A nanobody against a DUF3892 domain-containing protein from Eubacteriales

The starting design was a 125-residue nanobody that sat against its target, a DUF3892 domain-containing protein from Eubacteriales, mainly through CDR2 and CDR3. All structures and changes in binding described here were predicted, not measured.

Target sequence: MVLNMKITAVKKDSNGTITEYKLDNGTVINQEQAIQMAENHQLEGCNVGTARNGKKYIRSNADGDESNNLDQLPTF

Starting design: QVQLVETGGGLVQAGGSLRLSCAASGRTSSDDTMAWFRQAPGTEREFVALIMSRGATIYADSVKGRFVISRDNDKNMAYLQMNSLKSEDTAIYYCGALTDPSRSDITRREVYDYWGQGTQVTVSS

Modelled complex:
Amino acid sequence: MVLNMKITAVKKDSNGTITEYKLDNGTVINQEQAIQMAENHQLEGCNVGTARNGKKYIRSNADGDESNNLDQLPTF
Amino acid sequence: QVQLVETGGGLVQAGGSLRLSCAASGRTSSDDTMAWFRQAPGTEREFVALIMSRGATIYADSVKGRFVISRDNDKNMAYLQMNSLKSEDTAIYYCGALTDPSRSDITRREVYDYWGQGTQVTVSS
Repeated sequence: MVLNMKITAVKKDSNGTITEYKLDNGTVINQEQAIQMAENHQLEGCNVGTARNGKKYIRSNADGDESNNLDQLPTF
Repeated sequence: QVQLVETGGGLVQAGGSLRLSCAASGRTSSDDTMAWFRQAPGTEREFVALIMSRGATIYADSVKGRFVISRDNDKNMAYLQMNSLKSEDTAIYYCGALTDPSRSDITRREVYDYWGQGTQVTVSS
């Protein structure tokens, strides 16, 4: 189990797409960095999905924990 | 404020290993992100790996699975274990420190506040 970071806020573009993630230490990462961290089990409550065009994206685990739900996080 | 000194560079045959060290002195904090970048002749300094204060890491795709970054906060050291070296890994390797955790694009060289002088790594075939 990874002993690491939790996403606490998100930044969205004008289409509502998440472009950046704020971690619980204040660090801001982009989508590519978040995907690598999630694949390495360094992000709490998240996993990596693959769209039909083959592109990877971050999604919340289906564990019922609202604090892990990316759609419910504050924006920055 | 912060001084960084890289050691451990040298000549190694392809497939070999080297371990780079970065000693930090002056005002230091376990909260700093430490990173390795490299620069080959005629190119810009490019991201290799970083390690955050709590141990989370990010690697460039070209080194993922071959390089391991680590840190020892008691000694104010960061390390880069380089395995399965290839000729394209030949470069001057620079240690950098990022002291503002709110910065975005933390794989870009422009966000790092402090740099060492670099250490040469040469991989021969």

Numbering is sequential along each chain and follows no antibody scheme. In CDR2, the binder's Met52, Ala56 and Ile58 together covered target Met5, Leu23, Gln33, Gln36 and Met37. Its Arg54 formed a salt bridge with target Asp24, while its Thr57 and Tyr59 made backbone hydrogen bonds to target Gln42 and Gln36, respectively. In CDR3, the binder's Pro101, Ser104 and Ile106 lay along the target strand from Gly26 to Ile29, and its Thr107 reached Gln33 on a target helix.

The first round tried R54T. Besides pairing with target Asp24, binder Arg54 had rested on target Met5 and hydrogen-bonded to the backbone of Asn4. The binder bearing R54T was predicted to hold the target less well than the starting design, which remained the baseline. Threonine kept only the Met5 contact, probably because it lacked the reach and charge for the two polar interactions.

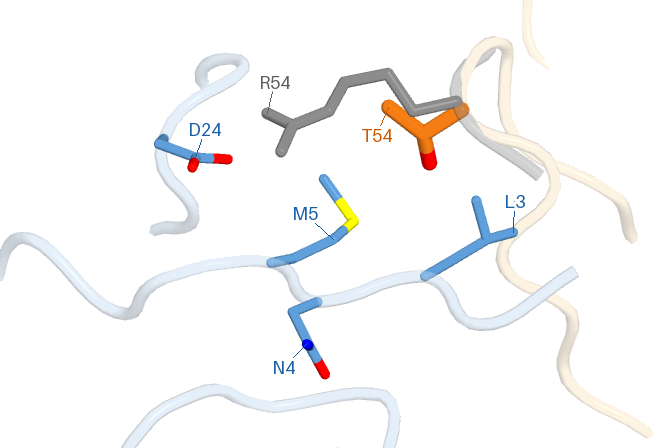
R54T beside target Asn4, Met5 and Asp24, with the old side chain gray, the new one orange and target residues blue. Dashes in these pictures mark polar contacts in a single prediction; the discussion ignores those that don't recur across predictions.

Next came P101L, at a CDR3 proline that had touched target Gly26 and shared a backbone hydrogen bond with Thr27. With P101L, the modelled binder appeared to bind more tightly, and it became the baseline. The backbone bond moved to target Val28, and binder Thr57 gained a hydrogen bond to target Gln42. Removing the proline ring may have let the loop settle better against the strand.

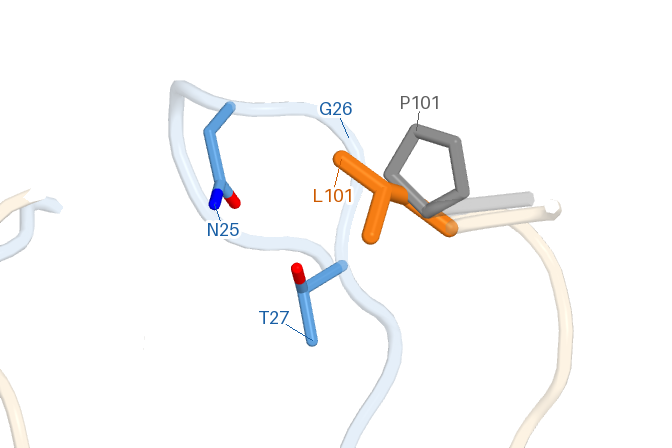
P101L beside target Asn25, Gly26 and Thr27.

I106V shortened a binder side chain that had leaned on target Thr27 and Ile29. Modelled in complex, the variant seemed about equal as a binder, and it was not kept. Valine only grazed the target, suggesting that the packing supplied by isoleucine's extra carbon was worth little.

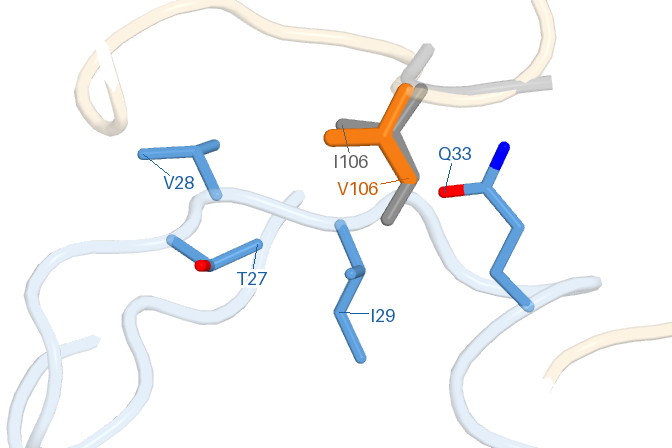
I106V beside target Thr27, Val28, Ile29 and Gln33.

G55K put a long, positive side chain on a CDR2 glycine that had only brushed target Gln42. By the prediction, this binder might well bind just as before, so glycine stayed. Lysine skimmed target Met1, Val2 and Gln42, apparently without finding a partner for its charge.

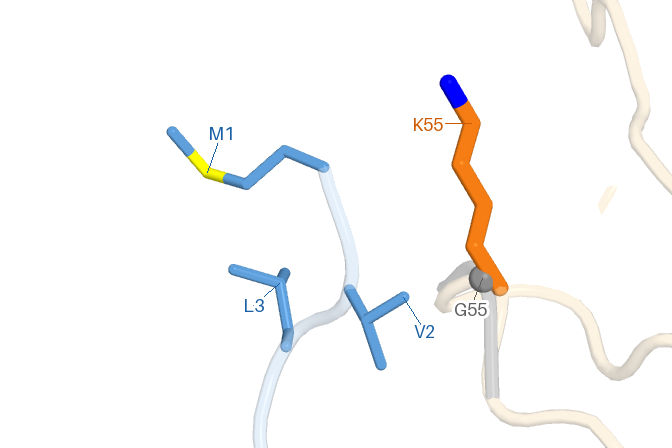
G55K beside target Met1, Val2 and Leu3.

I106D placed an acid where the binder's isoleucine had met target Thr27 and Ile29. Against the baseline, the variant ranked far lower for predicted binding. No reliable pose emerged, so its contacts could not be read. One plausible cause was the cost of stripping water from a carboxylate beside a partly hydrophobic strand.

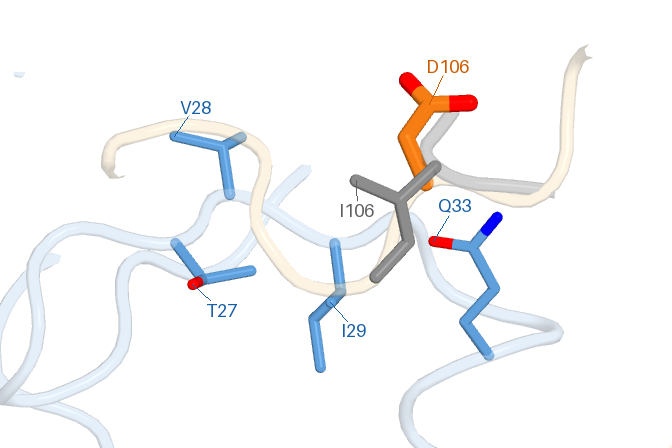
I106D laid onto the earlier design's pose, beside target Thr27, Val28, Ile29 and Gln33.

I106Y offered those same two target residues an aromatic ring in place of isoleucine. The binder bearing it was expected to stick less well than the baseline. Tyrosine kept target Thr27 but lost Ile29, and the binder's Ile58, Leu101 and Thr107 also gave up contacts. The bulky ring seemed to have shifted the wider interface.

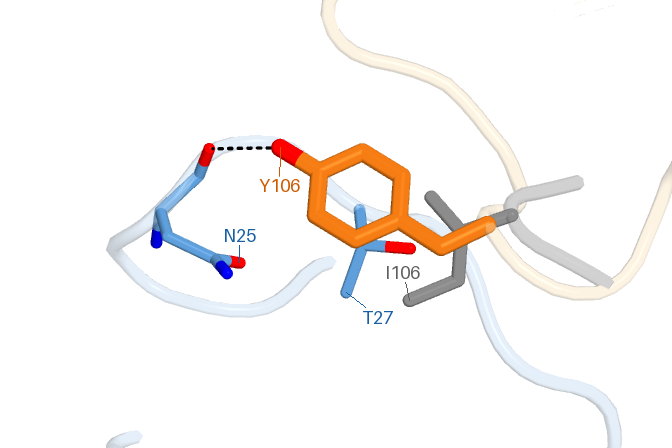
I106Y beside target Asn25 and Thr27, with the old binder laid onto the new pose.

S104E replaced a CDR3 serine that had hydrogen-bonded to target Glu20 and lain against Val28. With S104E, the binder appeared to bind more tightly in the model, and the replacement was carried forward. Glutamate still touched target Val28 and formed a salt bridge with Lys11, which presumably outweighed repulsion from nearby Glu20. The gain came even though binder Leu101 lost its backbone bond to target Val28, and binder Ile58 and Ile106 came away from target Gln36 and Ile29.

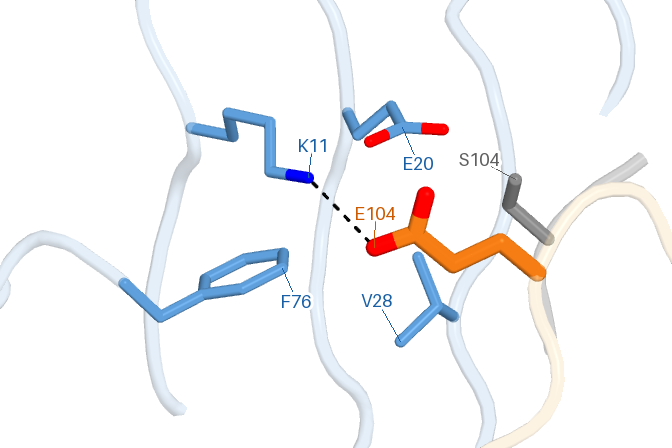
S104E beside target Lys11, Glu20, Val28 and Phe76.

G55D returned to the CDR2 glycine, which by then had no consistent target contact. The modelled variant was seemingly a weaker binder and was set aside. Aspartate made no lasting contact either, and binder Ser53 gained a hydrogen bond to target Asn25, so the contacts did not explain the decline.

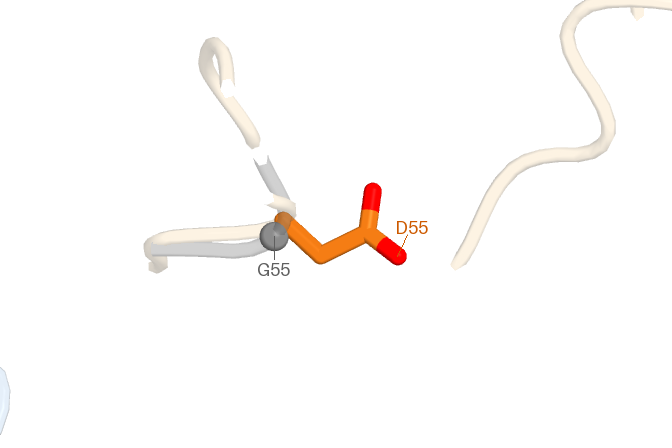
G55D, with no target residue close enough to be drawn.

L101K put a charge on a binder position whose leucine now rested against target Asn25. The prediction was that this binder might well bind far less avidly, and leucine stayed. Lysine made only glancing contact from target Asn25 to Val28, although binder Asp105 and Thr107 gained contacts with target Gln33. The charged tip probably favored water over the surface that leucine had covered.

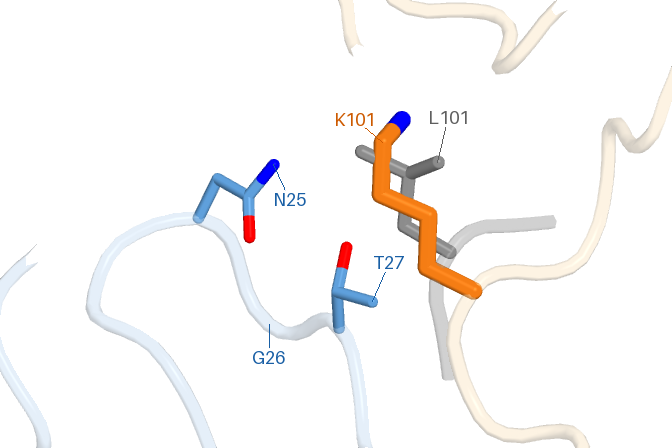
L101K beside target Asn25, Gly26 and Thr27.

R54H exchanged the binder arginine that had engaged target Asn4, Met5 and Asp24. Compared with the baseline, it ranked far lower for computed binding. Histidine lost those partners and instead lay against target Leu3, sharing a backbone hydrogen bond with it, while binder Ala56 left target Met5. As with threonine, the missing salt bridge was a likely part of the cost.

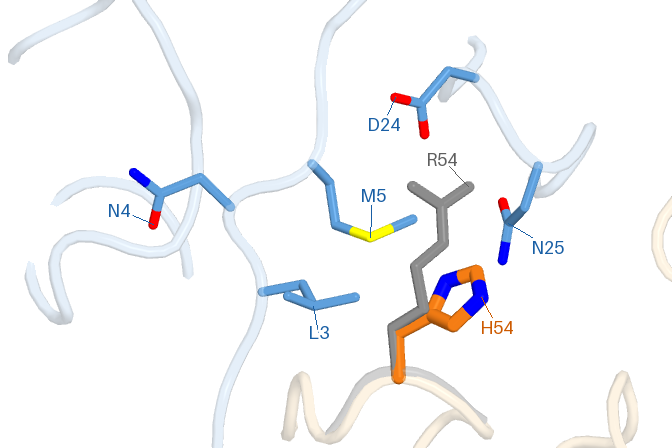
R54H beside target Leu3, Asn4, Met5 and Asp24.

T57L altered a CDR2 threonine that had bonded to target Gln42 through both backbone and side chain. The binder bearing T57L was predicted to hold on less well than the baseline. Only the backbone bond survived, and binder Ala56 again lost target Met5. Threonine's hydroxyl probably suited the glutamine amide in a way that leucine could not.

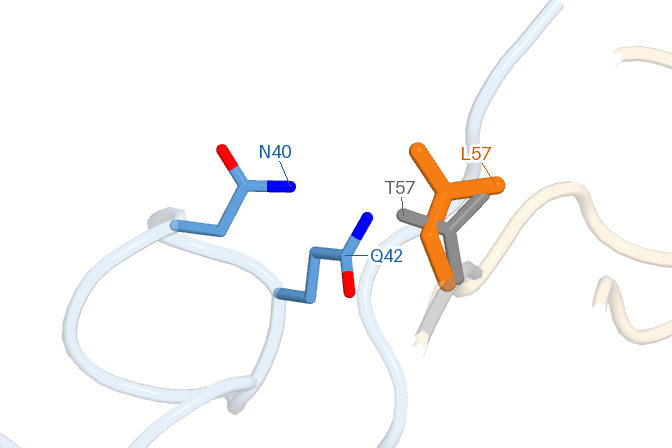
T57L beside target Asn40 and Gln42.

A56W introduced tryptophan where the binder's alanine had sat against target Met5. With A56W, the modelled binder appeared to bind far less tightly, and alanine was retained. The variant could not be placed on the target with confidence. Most likely a space that fitted a methyl group could not take an indole ring.

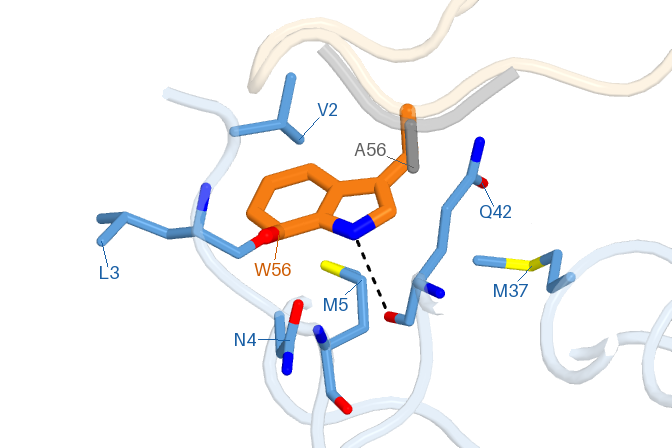
A56W among target Leu3, Asn4, Met5, Met37 and Gln42.

I106F revisited the CDR3 isoleucine, which now packed only against target Thr27. Modelled with the target, this variant was seemingly a much weaker binder. Phenylalanine kept that contact, binder Met52 also reached target Thr27, and binder Asp105 gained a backbone bond to target Val28. These contacts did not account for the drop, though the tyrosine result also suggested that rings fitted poorly here.

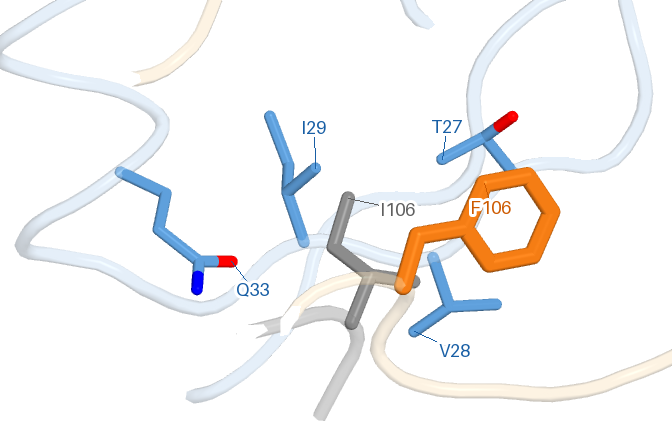
I106F beside target Thr27, Val28, Ile29 and Gln33.

L101F swapped the binder leucine next to target Asn25 for a larger hydrophobic residue. On the computed evidence, the variant might well bind less avidly, and the baseline stood. The ring lay on target Gly26 and Thr27 instead, suggesting that shape mattered here as well as hydrophobicity.

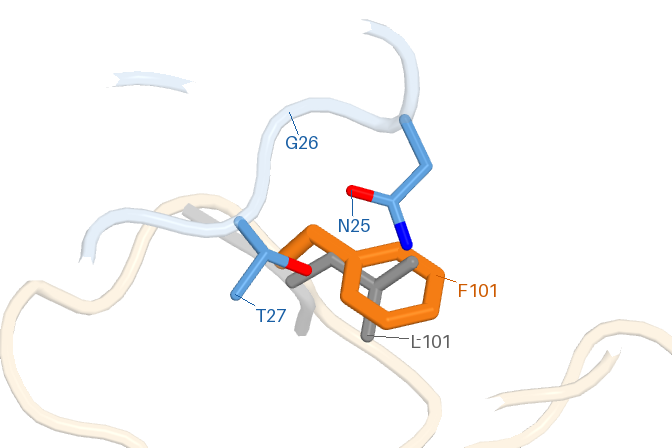
L101F beside target Asn25, Gly26 and Thr27.

Y59K changed a CDR2 tyrosine whose backbone had hydrogen-bonded to target Gln36. It ranked about level with the baseline for predicted binding and was not adopted. Lysine made the same bond, which probably explained why so different a side chain was tolerated.

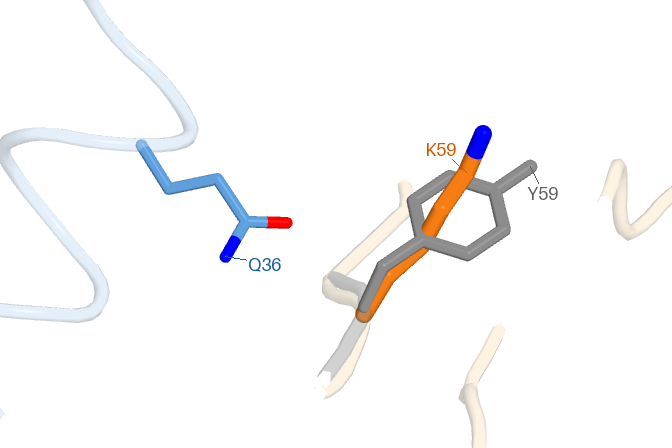
Y59K beside target Gln36.

T107S removed a methyl group from the CDR3 threonine that had hydrogen-bonded to target Gln33. The binder bearing it was expected to stick about as well as the baseline, which was left unchanged. Serine preserved the bond, so the methyl seemed to contribute little.

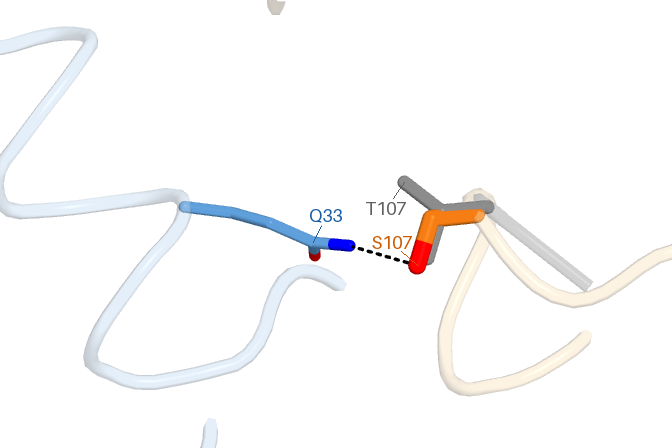
T107S beside target Gln33.

L101Q set a polar amide where the binder's leucine had touched target Asn25. With L101Q, the binder appeared to bind less tightly in the prediction. Glutamine made a backbone hydrogen bond with target Thr27 but gave up the packing on Asn25. Lysine and phenylalanine had lost that packing too, hinting that leucine's compact, nonpolar shape suited this spot.

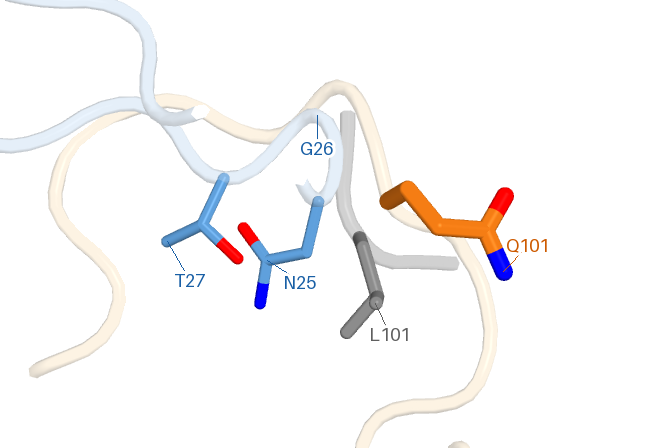
L101Q beside target Asn25, Gly26 and Thr27.

T107D brought a negative charge to the binder position hydrogen-bonded to target Gln33. The variant, modelled in complex, was seemingly a stronger binder and became the baseline. Aspartate kept the bond and binder Met52 gained packing on target Thr27, although binder Asp105 now lay near the like-charged target Glu20. A carboxylate may have accepted the glutamine's hydrogen bond more strongly than the hydroxyl of threonine or serine.

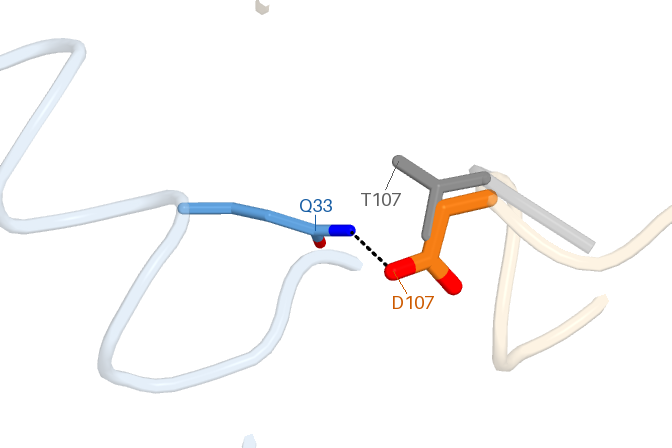
T107D beside target Gln33.

The best design overall carried P101L, S104E and T107D. It ranked far above the starting design for predicted binding, and its interface was modelled with confidence.

Final design: QVQLVETGGGLVQAGGSLRLSCAASGRTSSDDTMAWFRQAPGTEREFVALIMSRGATIYADSVKGRFVISRDNDKNMAYLQMNSLKSEDTAIYYCGALTDLSREDIDRREVYDYWGQGTQVTVSS

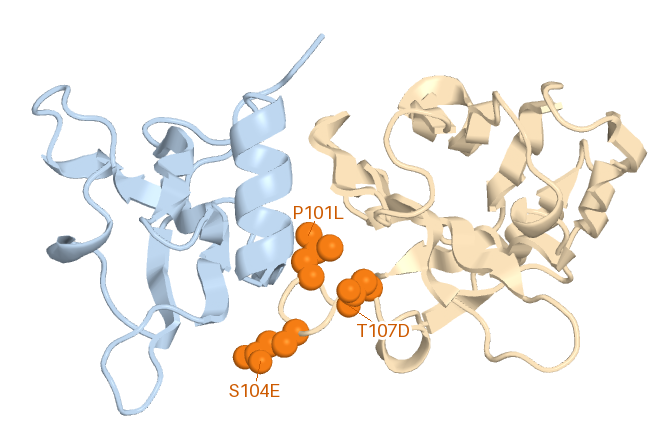
The final complex, with the target pale blue, the binder pale orange and the side chains changed by P101L, S104E and T107D as orange spheres.

Taken together, the predictions favored a binder that kept its original CDR2. Its Met52, Ala56 and Ile58 supplied nonpolar packing around target Met5, Leu23 and Met37, though positions 52 and 58 were never varied. Position 54 did best with a long, positive side chain reaching target Asp24, position 56 with a small one, and position 57 with a hydroxyl for target Gln42. Position 59 seemed to act through its backbone.

In CDR3, the predictions favored acids with specific partners: binder Glu104 for target Lys11, and binder Asp107 for target Gln33. They also favored branched aliphatic residues, leucine at 101 and isoleucine or valine at 106, although neither position was among the final model's clear contacts. They counted against aromatic rings at binder positions 56, 101 and 106, aspartate at 55 or 106, lysine or glutamine at 101, and giving up the salt bridge at 54.